# A nanobody against a winged helix-turn-helix regulator

The surface this nanobody covers is almost entirely helical, with aromatic side chains in one region, small alanines and glycine in another, and charged groups nearby. It belongs to a winged helix-turn-helix transcriptional regulator from Oscillospiraceae. Every structure and outcome here is computed, and none rests on a binding measurement.

Target sequence: MSELGDMPRISYPVSTLYRRMQRYLSRKLAEEGLPVEAGQLPALLHTYWHPGITQDGIAAGVGIDKGTAARALARLEELSLICRVPDEVDKRVRRIHLTEQGLAIRQQVMDIYSQMYEILYQGLSQQEIAQAAALLGQLSENMHRHLRDTCRGKRQP

Starting nanobody: QVQLQESGGGLEQAGDSLRLSCAASGLTDSTGSMGWFRQAPGKEREFVAYIYLSVGVAYYTNSVKGRFTISRDNAKNTVYLQMNSLKPEDTAVYYCARVPPEFGYFSENNVQYWGQGTQVTVSS

Predicted complex (target, then binder):
């Protein structure tokens, strides 16, 4: 029974917003002469806020699978913005550190995001912005929990 | 370097109240969010409550709505969790956490700083 009825669907607004943000970021990165691609920015941001984060930590924080995270980090490493170092205790674990070059562009990256949010938040109050962030977070966590629970139940004889 | 220090945990009777504090030393702004997770024995850590520091808007897990109140004092870089009408199922180690503004919402995977935890025990 498709009894969602007249309830607004959010998947299209979410995906459209994401694509428009990616277009803005790509344009600004090119204008600033930065070699990083917009798709790699989430992994780079997590490294700025979590120096020494594991590769699995990047995947979890960004909400992407481990293979996708590995490819994004490999691209950032090719650009000499990060380096991946084996953990001292468990050599199978890779920890992500910023290079001098990665640190040197941090402020430009943060400024690009600040400019984007100034545009995005036009006409919204601080309370509306907080509500939007919290609601999107709840929706994301609902989906994450479902995917995690399904994964735990996928082991089949 | 930022450090989160919880205080105020202890042993209480069901129906009583308790106030937790989390002081953030080294934090130089009132951006992002701070809040609490808890972990009961044998269970996964779960979200309890958080507050956006700049605007003071708070959010709660369903099981604590109406009983717990989170607040902040930005001048002291401290958040508080007032826990009223305590139940035995509130027994857990309570962890203070901070999430930077770039991540938008309070999620375990986005926590930048963790406290060491404070024990809350509620007996019937």
């Amino acid at each position: 029974m498709s009894e969602l009825g007249d309830m607004p669907r959010i998947s299209y607004p979410v995906s459209t917003l994401y694509r428009r943000m990616q277009r803005y970021l790509s344009r600004k990165l090119a204008e600033e002469g930065l070699p990083v691609e917009a798709g790699q920015l989430p992994a780079l941001l997590h490294t700025y806020w979590h120096p020494g984060i594991t590769q699995d930590g990047i995947a979890a924080g960004v909400g992407i699978d481990k293979g996708t995270a590995a490819r994004a980090l490999a691209r950032l490493e090719e650009l000499s913005l990060i380096c991946r170092v084996p953990d001292e205790v468990d050599k199978r674990v890779r920890r992500i550190h910023l290079t001098e070059q990665g640190l040197a562009i941090r402020q430009q990256v943060m400024d690009i995001y600040s400019q984007m949010y100034e545009i995005l938040y036009q006409g919204l109050s601080q309370q509306e912005i907080a509500q939007a962030a919290a609601l999107l977070g709840q929706l994301s966590e609902n989906m994450h929990r479902h995917l995690r629970d399904t994964c735990r139940g996928k082991r089949q004889p | 370097q930022v450090q989160l220090q919880e205080s105020g945990g202890g042993l209480e009777q069901a129906g009583d109240s308790l106030r937790l504090s989390c002081a953030a030393s080294g934090l130089t702004d009132s951006t992002g969010s701070m809040g609490w997770f808890r972990q009961a024995p044998g269970k996964e850590r779960e979200f309890v409550a958080y507050i956006y520091l700049s605007v003071g808007v708070a959010y709660y897990t369903n099981s604590v709505k109406g009983r717990f109140t989170i607040s902040r004092d930005n001048a002291k870089n401290t958040v508080y969790l007032q826990m009223n009408s305590l139940k035995p199922e509130d027994t857990a180690v309570y962890y203070c956490a901070r999430v930077p503004p770039e991540f938008g919402y309070f999620s375990e995977n986005n926590v930048q700083y963790w406290g060491q935890g404070t024990q809350v025990t509620v007996s019937s």

Numbering is sequential along each chain and follows no antibody scheme. Each variant is built on the running best and compared with it. All replacements are in the binder.

## The contact loops, CDR3 and CDR2

What is p.Glu102Leu + p.Phe103Lys likely to do to binding? In CDR3, Glu102 lies against target Trp49 and hydrogen-bonds to it, while Phe103 touches target His46, Trp49 and His50.

Result: Likely diminish it greatly. No reliable complex emerges. Losing a hydrogen bond and putting a charge in place of a well-packed ring could each contribute.

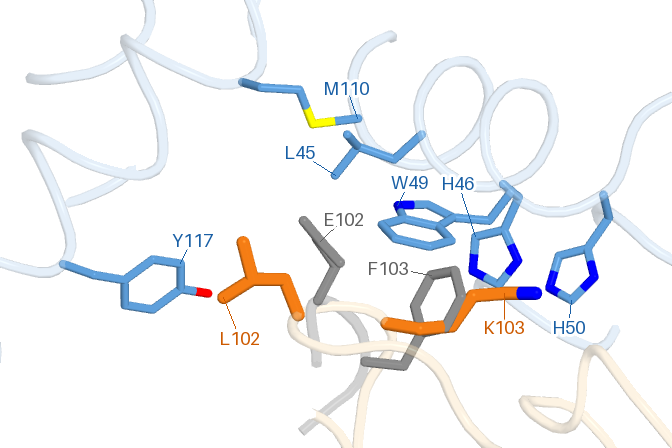
p.Glu102Leu + p.Phe103Lys overlaid on the earlier pose near target Leu45, His46, Trp49 and His50, with old side chains gray, new ones orange and target residues blue. Each close-up shows one of several predicted models, with close polar atoms joined by dashes; the text goes by what most predictions agree on, which may be fewer bonds.

Is predicted binding lower or higher after p.Tyr52Leu? Tyr52, in CDR2, rests on target Ala130.

Result: Much lower. The binder has no dependable placement. A broad ring may cover this low-lying surface in a way that branched leucine cannot.

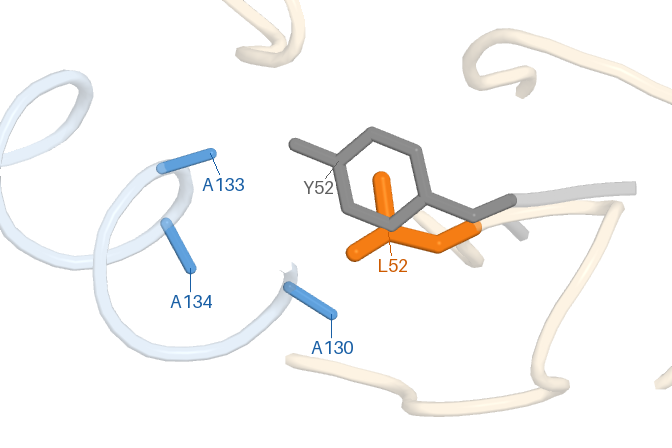
p.Tyr52Leu beside target Ala130, Ala133 and Ala134.

Is modelled binding enhanced by the p.Tyr105Gln variant? Tyr105, in CDR3, lies over target Gly137.

Result: No, diminished. Glutamine still reaches Gly137, but glycine leaves the helix backbone exposed, and a flat ring probably covers it better than a flexible polar chain.

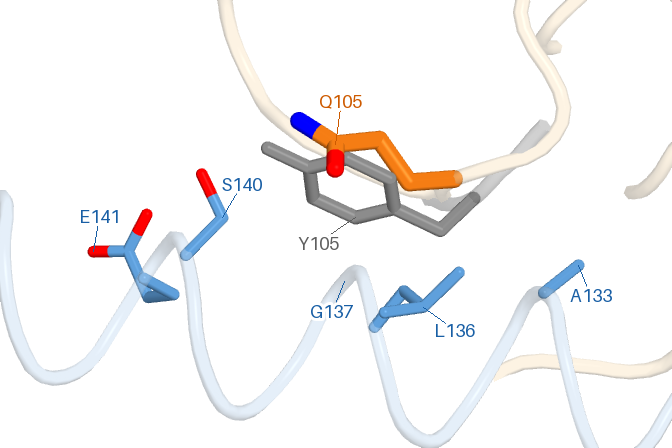
p.Tyr105Gln near target Gly137, Ser140 and Glu141.

Briefly: p.Phe103Leu and predicted binding? Phe103 meets target His46, Trp49 and His50.

Result: Impairs it. Leucine keeps His46 and Trp49 and adds Leu45, but loses His50. Elsewhere, binder Tyr59 gains a hydrogen bond to the backbone of target Ala130, Glu102 reaches target Met110, and Tyr105 reaches target Ser140. These gains do not compensate, suggesting that the target's cluster of rings prefers an aromatic partner.

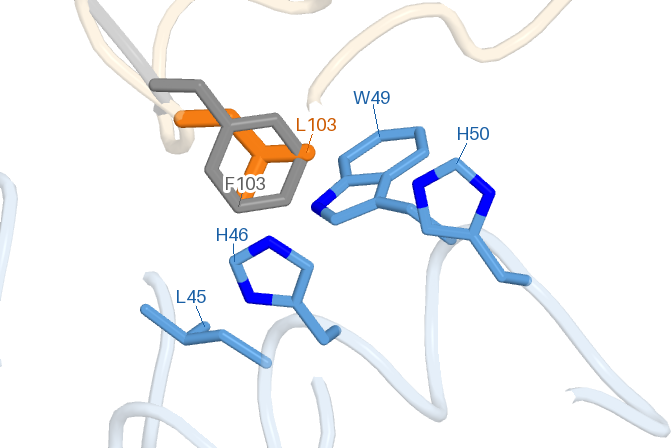
p.Phe103Leu among target Leu45, His46, Trp49 and His50.

What is p.Asn110Gln likely to do to binding? Asn110, in CDR3, only grazes target His46, His50 and Gly61.

Result: Likely nothing. The longer amide hydrogen-bonds to the backbone of Gly61, perhaps gaining little over bonding to water. The running best keeps asparagine.

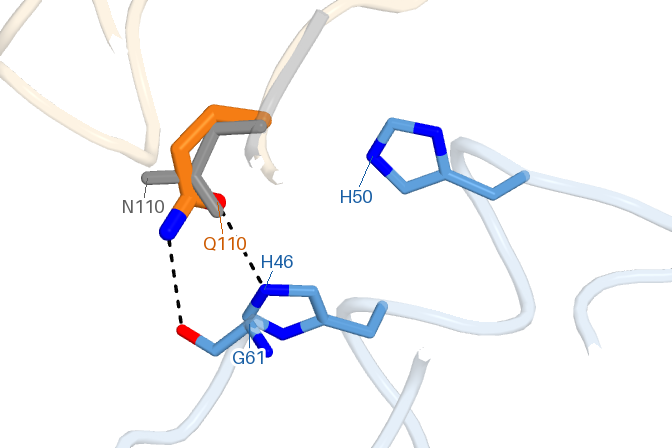
p.Asn110Gln near target His46, His50 and Gly61.

Is predicted binding lower or higher after p.Val55Phe + p.Asn109Thr? Val55 in CDR2 touches target Gln126, and Asn109 in CDR3 touches target Ala60.

Result: Lower. Phe55 reaches both Gln126 and Ala130, whereas Thr109 leaves Ala60 and just brushes target His50. That lost packing may matter, but the two effects cannot be separated.

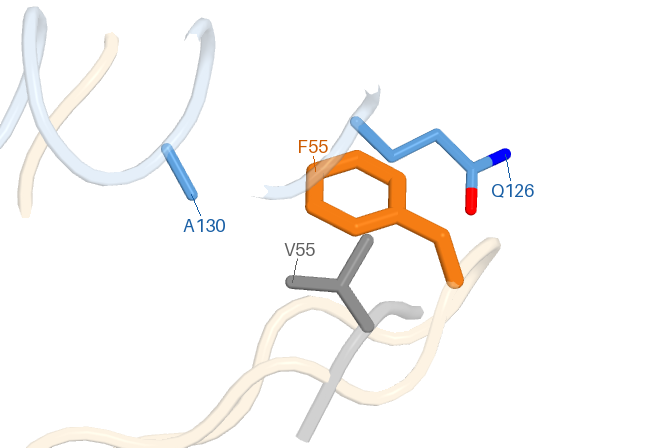
p.Val55Phe beside target Gln126 and Ala130.

## CDR3 around target Trp49

Is modelled binding enhanced by the p.Pro101Val variant? Pro101 has no lasting contact with the target.

Result: No, greatly diminished. No convincing pose is found. Contacts cannot explain this, but proline restricts the backbone and may hold its neighbors in position against target Trp49.

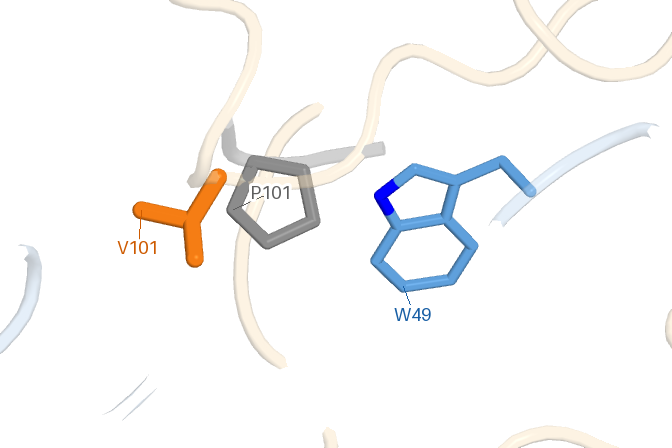
p.Pro101Val with target Trp49.

Briefly: p.Gly104Phe and predicted binding? Gly104 makes only glancing contact with target Ala133.

Result: Impairs it. The added ring finds no stable partner on the target. The loop may need a backbone shape that glycine adopts more easily.

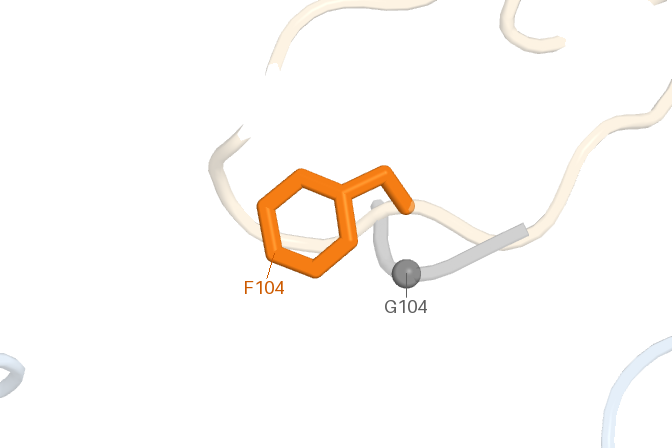
p.Gly104Phe, with no target residue close enough to draw.

What is p.Glu102Phe likely to do to binding? Glu102 both touches and hydrogen-bonds to target Trp49.

Result: Likely enhance it, and Phe102 enters the running best. The hydrogen bond is gone, but the ring nestles against target Leu45, Trp49 and Tyr113. This largely hydrophobic pocket seems to suit a ring better than a carboxylate, which is costly to draw out of water.

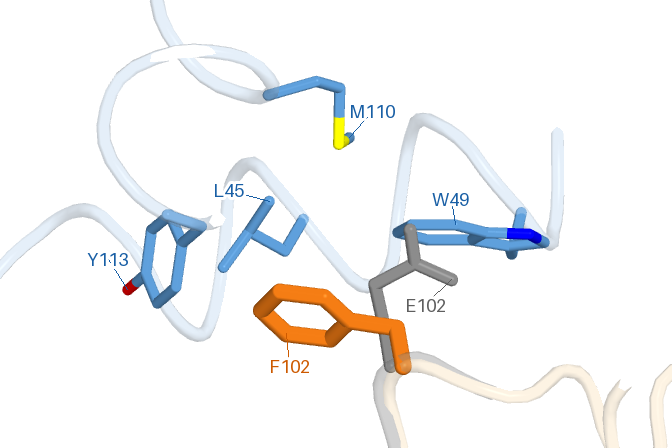
p.Glu102Phe among target Leu45, Trp49, Met110 and Tyr113.

## The alanine-rich helix and the Trp49 region

Is predicted binding lower or higher after p.Tyr52Glu + p.Tyr59Leu? These CDR2 tyrosines rest on target Ala130 and Ala134, respectively.

Result: Lower. Glu52 stays on Ala130, while Leu59 shifts to target Gln138. An acid is plausibly a poor cover for alanine, though either replacement could be responsible.

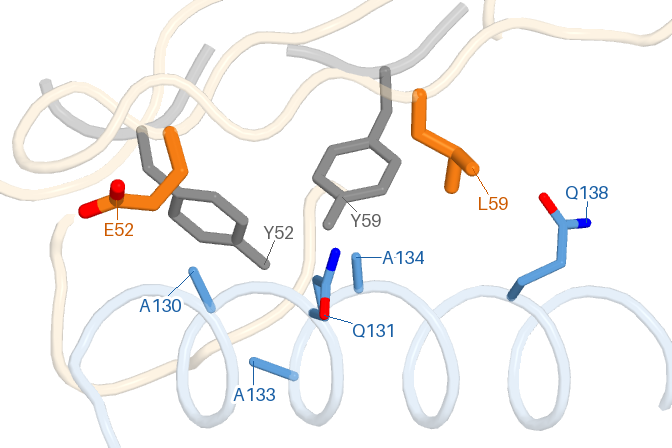
p.Tyr52Glu + p.Tyr59Leu near target Ala130, Ala134 and Gln138.

Is modelled binding enhanced by the p.Phe102Gly variant? Phe102 sits between target Leu45, Trp49 and Tyr113.

Result: No, greatly diminished. The complex can no longer be modelled with confidence. Glycine presumably leaves the pocket empty and also loosens the loop.

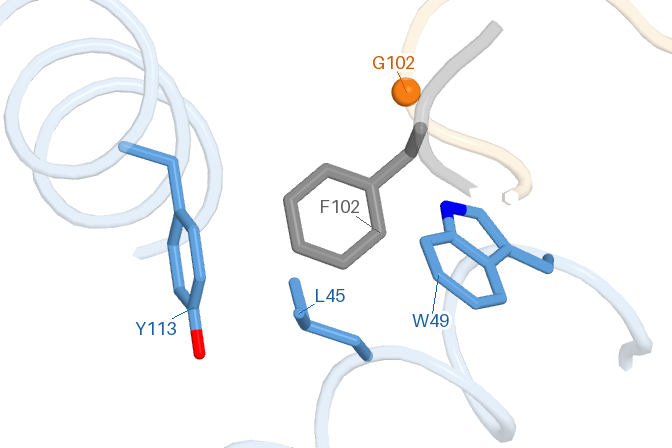
p.Phe102Gly beside target Leu45, Trp49 and Tyr113.

Briefly: p.Phe102Glu + p.Asn109Ser and predicted binding? Phe102 contacts target Leu45, Trp49 and Tyr113, and Asn109 contacts target Ala60.

Result: Impairs it. Ser109 keeps Ala60, but Glu102 retains only Trp49. The earlier comparison of glutamate and phenylalanine points to position 102 as a cause, leaving serine's effect unknown.

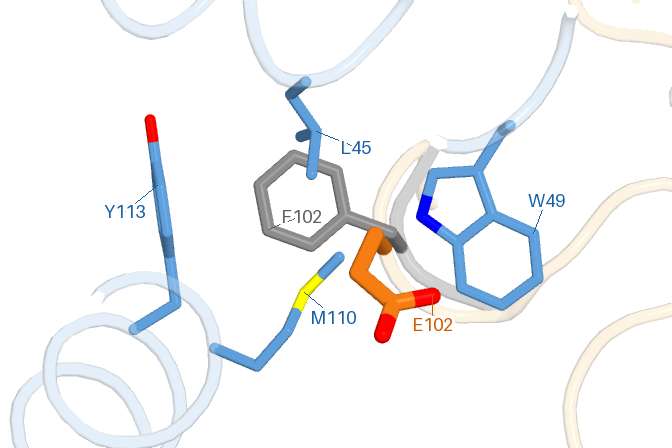
p.Phe102Glu among target Leu45, Trp49, Met110 and Tyr113.

## CDR1 and the neighboring contact loops

What is p.Ser33Thr likely to do to binding? Ser33, in CDR1, makes no sustained contact with the target.

Result: Likely diminish it greatly. No trustworthy pose is obtained. The contacts offer no explanation, although an extra methyl group could affect how the binder's loops fit together.

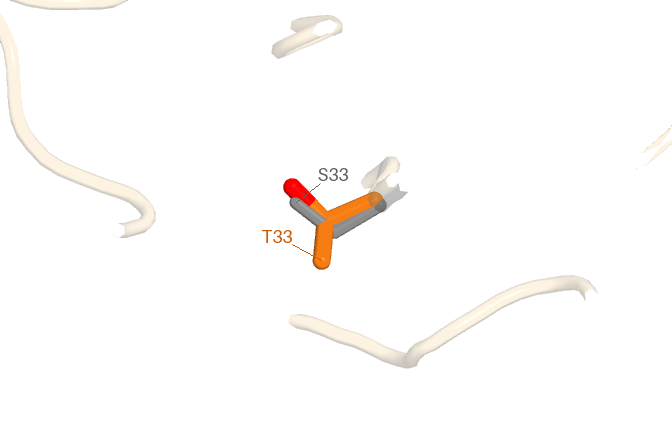
p.Ser33Thr overlaid on the earlier pose, with no target residue close enough to draw.

Is predicted binding lower or higher after p.Phe102Leu? The Phe102 ring lies against target Leu45, Trp49 and Tyr113.

Result: Lower. Leucine touches target Leu45, Met110 and Tyr113 but misses Trp49, and the salt bridge from binder framework Glu44 to target Arg148 disappears. Hydrophobicity alone seems insufficient here; the ring's shape and reach probably count too.

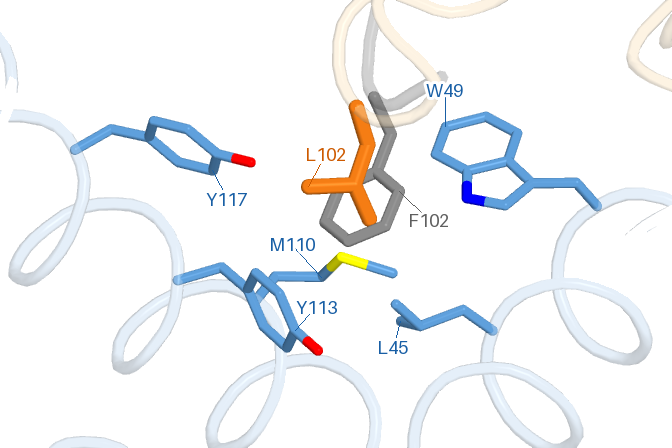
p.Phe102Leu among target Leu45, Trp49, Met110 and Tyr113.

Is modelled binding enhanced by the p.Tyr105Pro variant? Tyr105 covers target Gly137.

Result: No, greatly diminished. The binder finds no credible position. Like glutamine, proline lacks the flat aromatic face, and its backbone constraint may also distort CDR3.

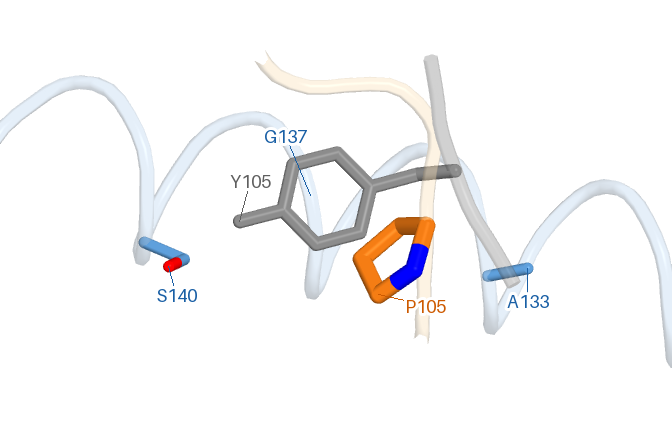
p.Tyr105Pro near target Ala133, Gly137 and Ser140.

## The edges of the interface and CDR1

Briefly: p.Tyr59Ser + p.Asn110Tyr and predicted binding? Tyr59 rests on target Ala134, and in the running best Asn110 hydrogen-bonds to target His46.

Result: Improves it, and both replacements are carried forward. Ser59 has no regular target contact. Tyr110 lies against target His46 and Gly61 and makes a backbone hydrogen bond to target His50, while binder Asn109 also reaches Gly61. The ring may fill space that asparagine and glutamine leave open, but this pair cannot apportion the credit.

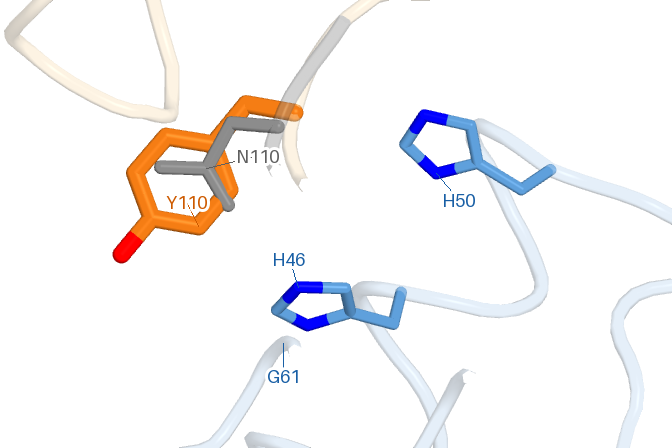
p.Asn110Tyr beside target His46, His50 and Gly61.

What is p.Ser33Thr likely to do to binding now that Ser59 and Tyr110 are present? Ser33 still has no lasting target contact.

Result: Likely enhance it, and Thr33 joins the running best. Threonine also stays clear of the target. Binder Val57 gains target Gln131, while Phe102 loses a contact with target Met110. These shifts do not clearly explain the gain, but the reversal suggests that the effect of position 33 depends on the rest of the binder.

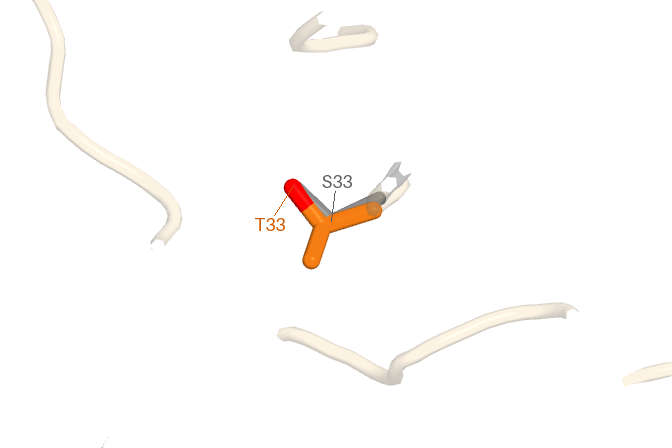
p.Ser33Thr, with no target residue close enough to draw.

Is predicted binding lower or higher after p.Tyr110Asn? Tyr110 lies against target His46 and Gly61.

Result: Much lower. No reliable complex remains, so in this background the prediction depends strongly on Tyr110. Both variants combining Thr33 with Asn110 lack a dependable pose, hinting that threonine helps only with the ring's support.

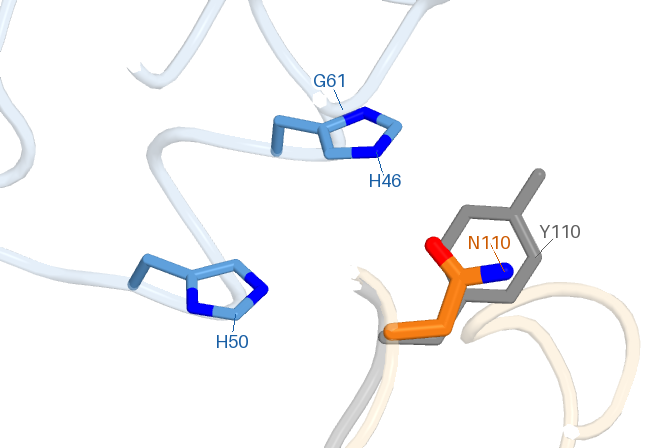
p.Tyr110Asn near target His46, His50 and Gly61.

## What the target wants from a binder

The best design overall carries p.Ser33Thr + p.Tyr59Ser + p.Glu102Phe + p.Asn110Tyr. Its interface is modelled with confidence, and its predicted binding is far better than the starting nanobody's.

Final nanobody: QVQLQESGGGLEQAGDSLRLSCAASGLTDSTGTMGWFRQAPGKEREFVAYIYLSVGVASYTNSVKGRFTISRDNAKNTVYLQMNSLKPEDTAVYYCARVPPFFGYFSENYVQYWGQGTQVTVSS

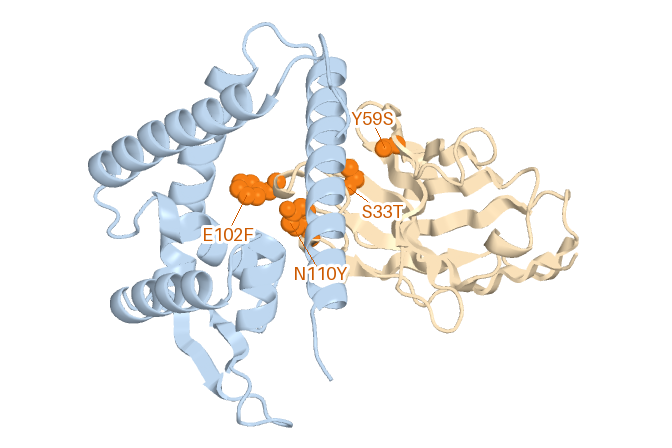
The whole final complex, with the target pale blue, the binder pale orange and side chains that differ from the start as orange spheres.

The predictions favor aromatic rings at the main CDR3 contacts: Phe102 against target Leu45, Trp49 and Tyr113; Phe103 against target His46, Trp49 and His50; and Tyr110 against target His46 and Gly61. They also favor tyrosines over the small residues of the alanine-rich helix, with Tyr52 on target Ala130 and Ala134, and Tyr105 on target Gly137.

Polar contacts surround this packing. Binder Tyr105 and Ser107 hydrogen-bond to target Glu141, and binder Glu44 forms a salt bridge with target Arg152, though no variant isolates these bonds.

The predictions argue against giving those five aromatic positions aliphatic, charged or smaller polar side chains, and against disturbing Pro101 or Gly104, which probably shape CDR3. Position 59 can do without its ring alongside Tyr110, and Thr33 is favored only in the design that has both Ser59 and Tyr110.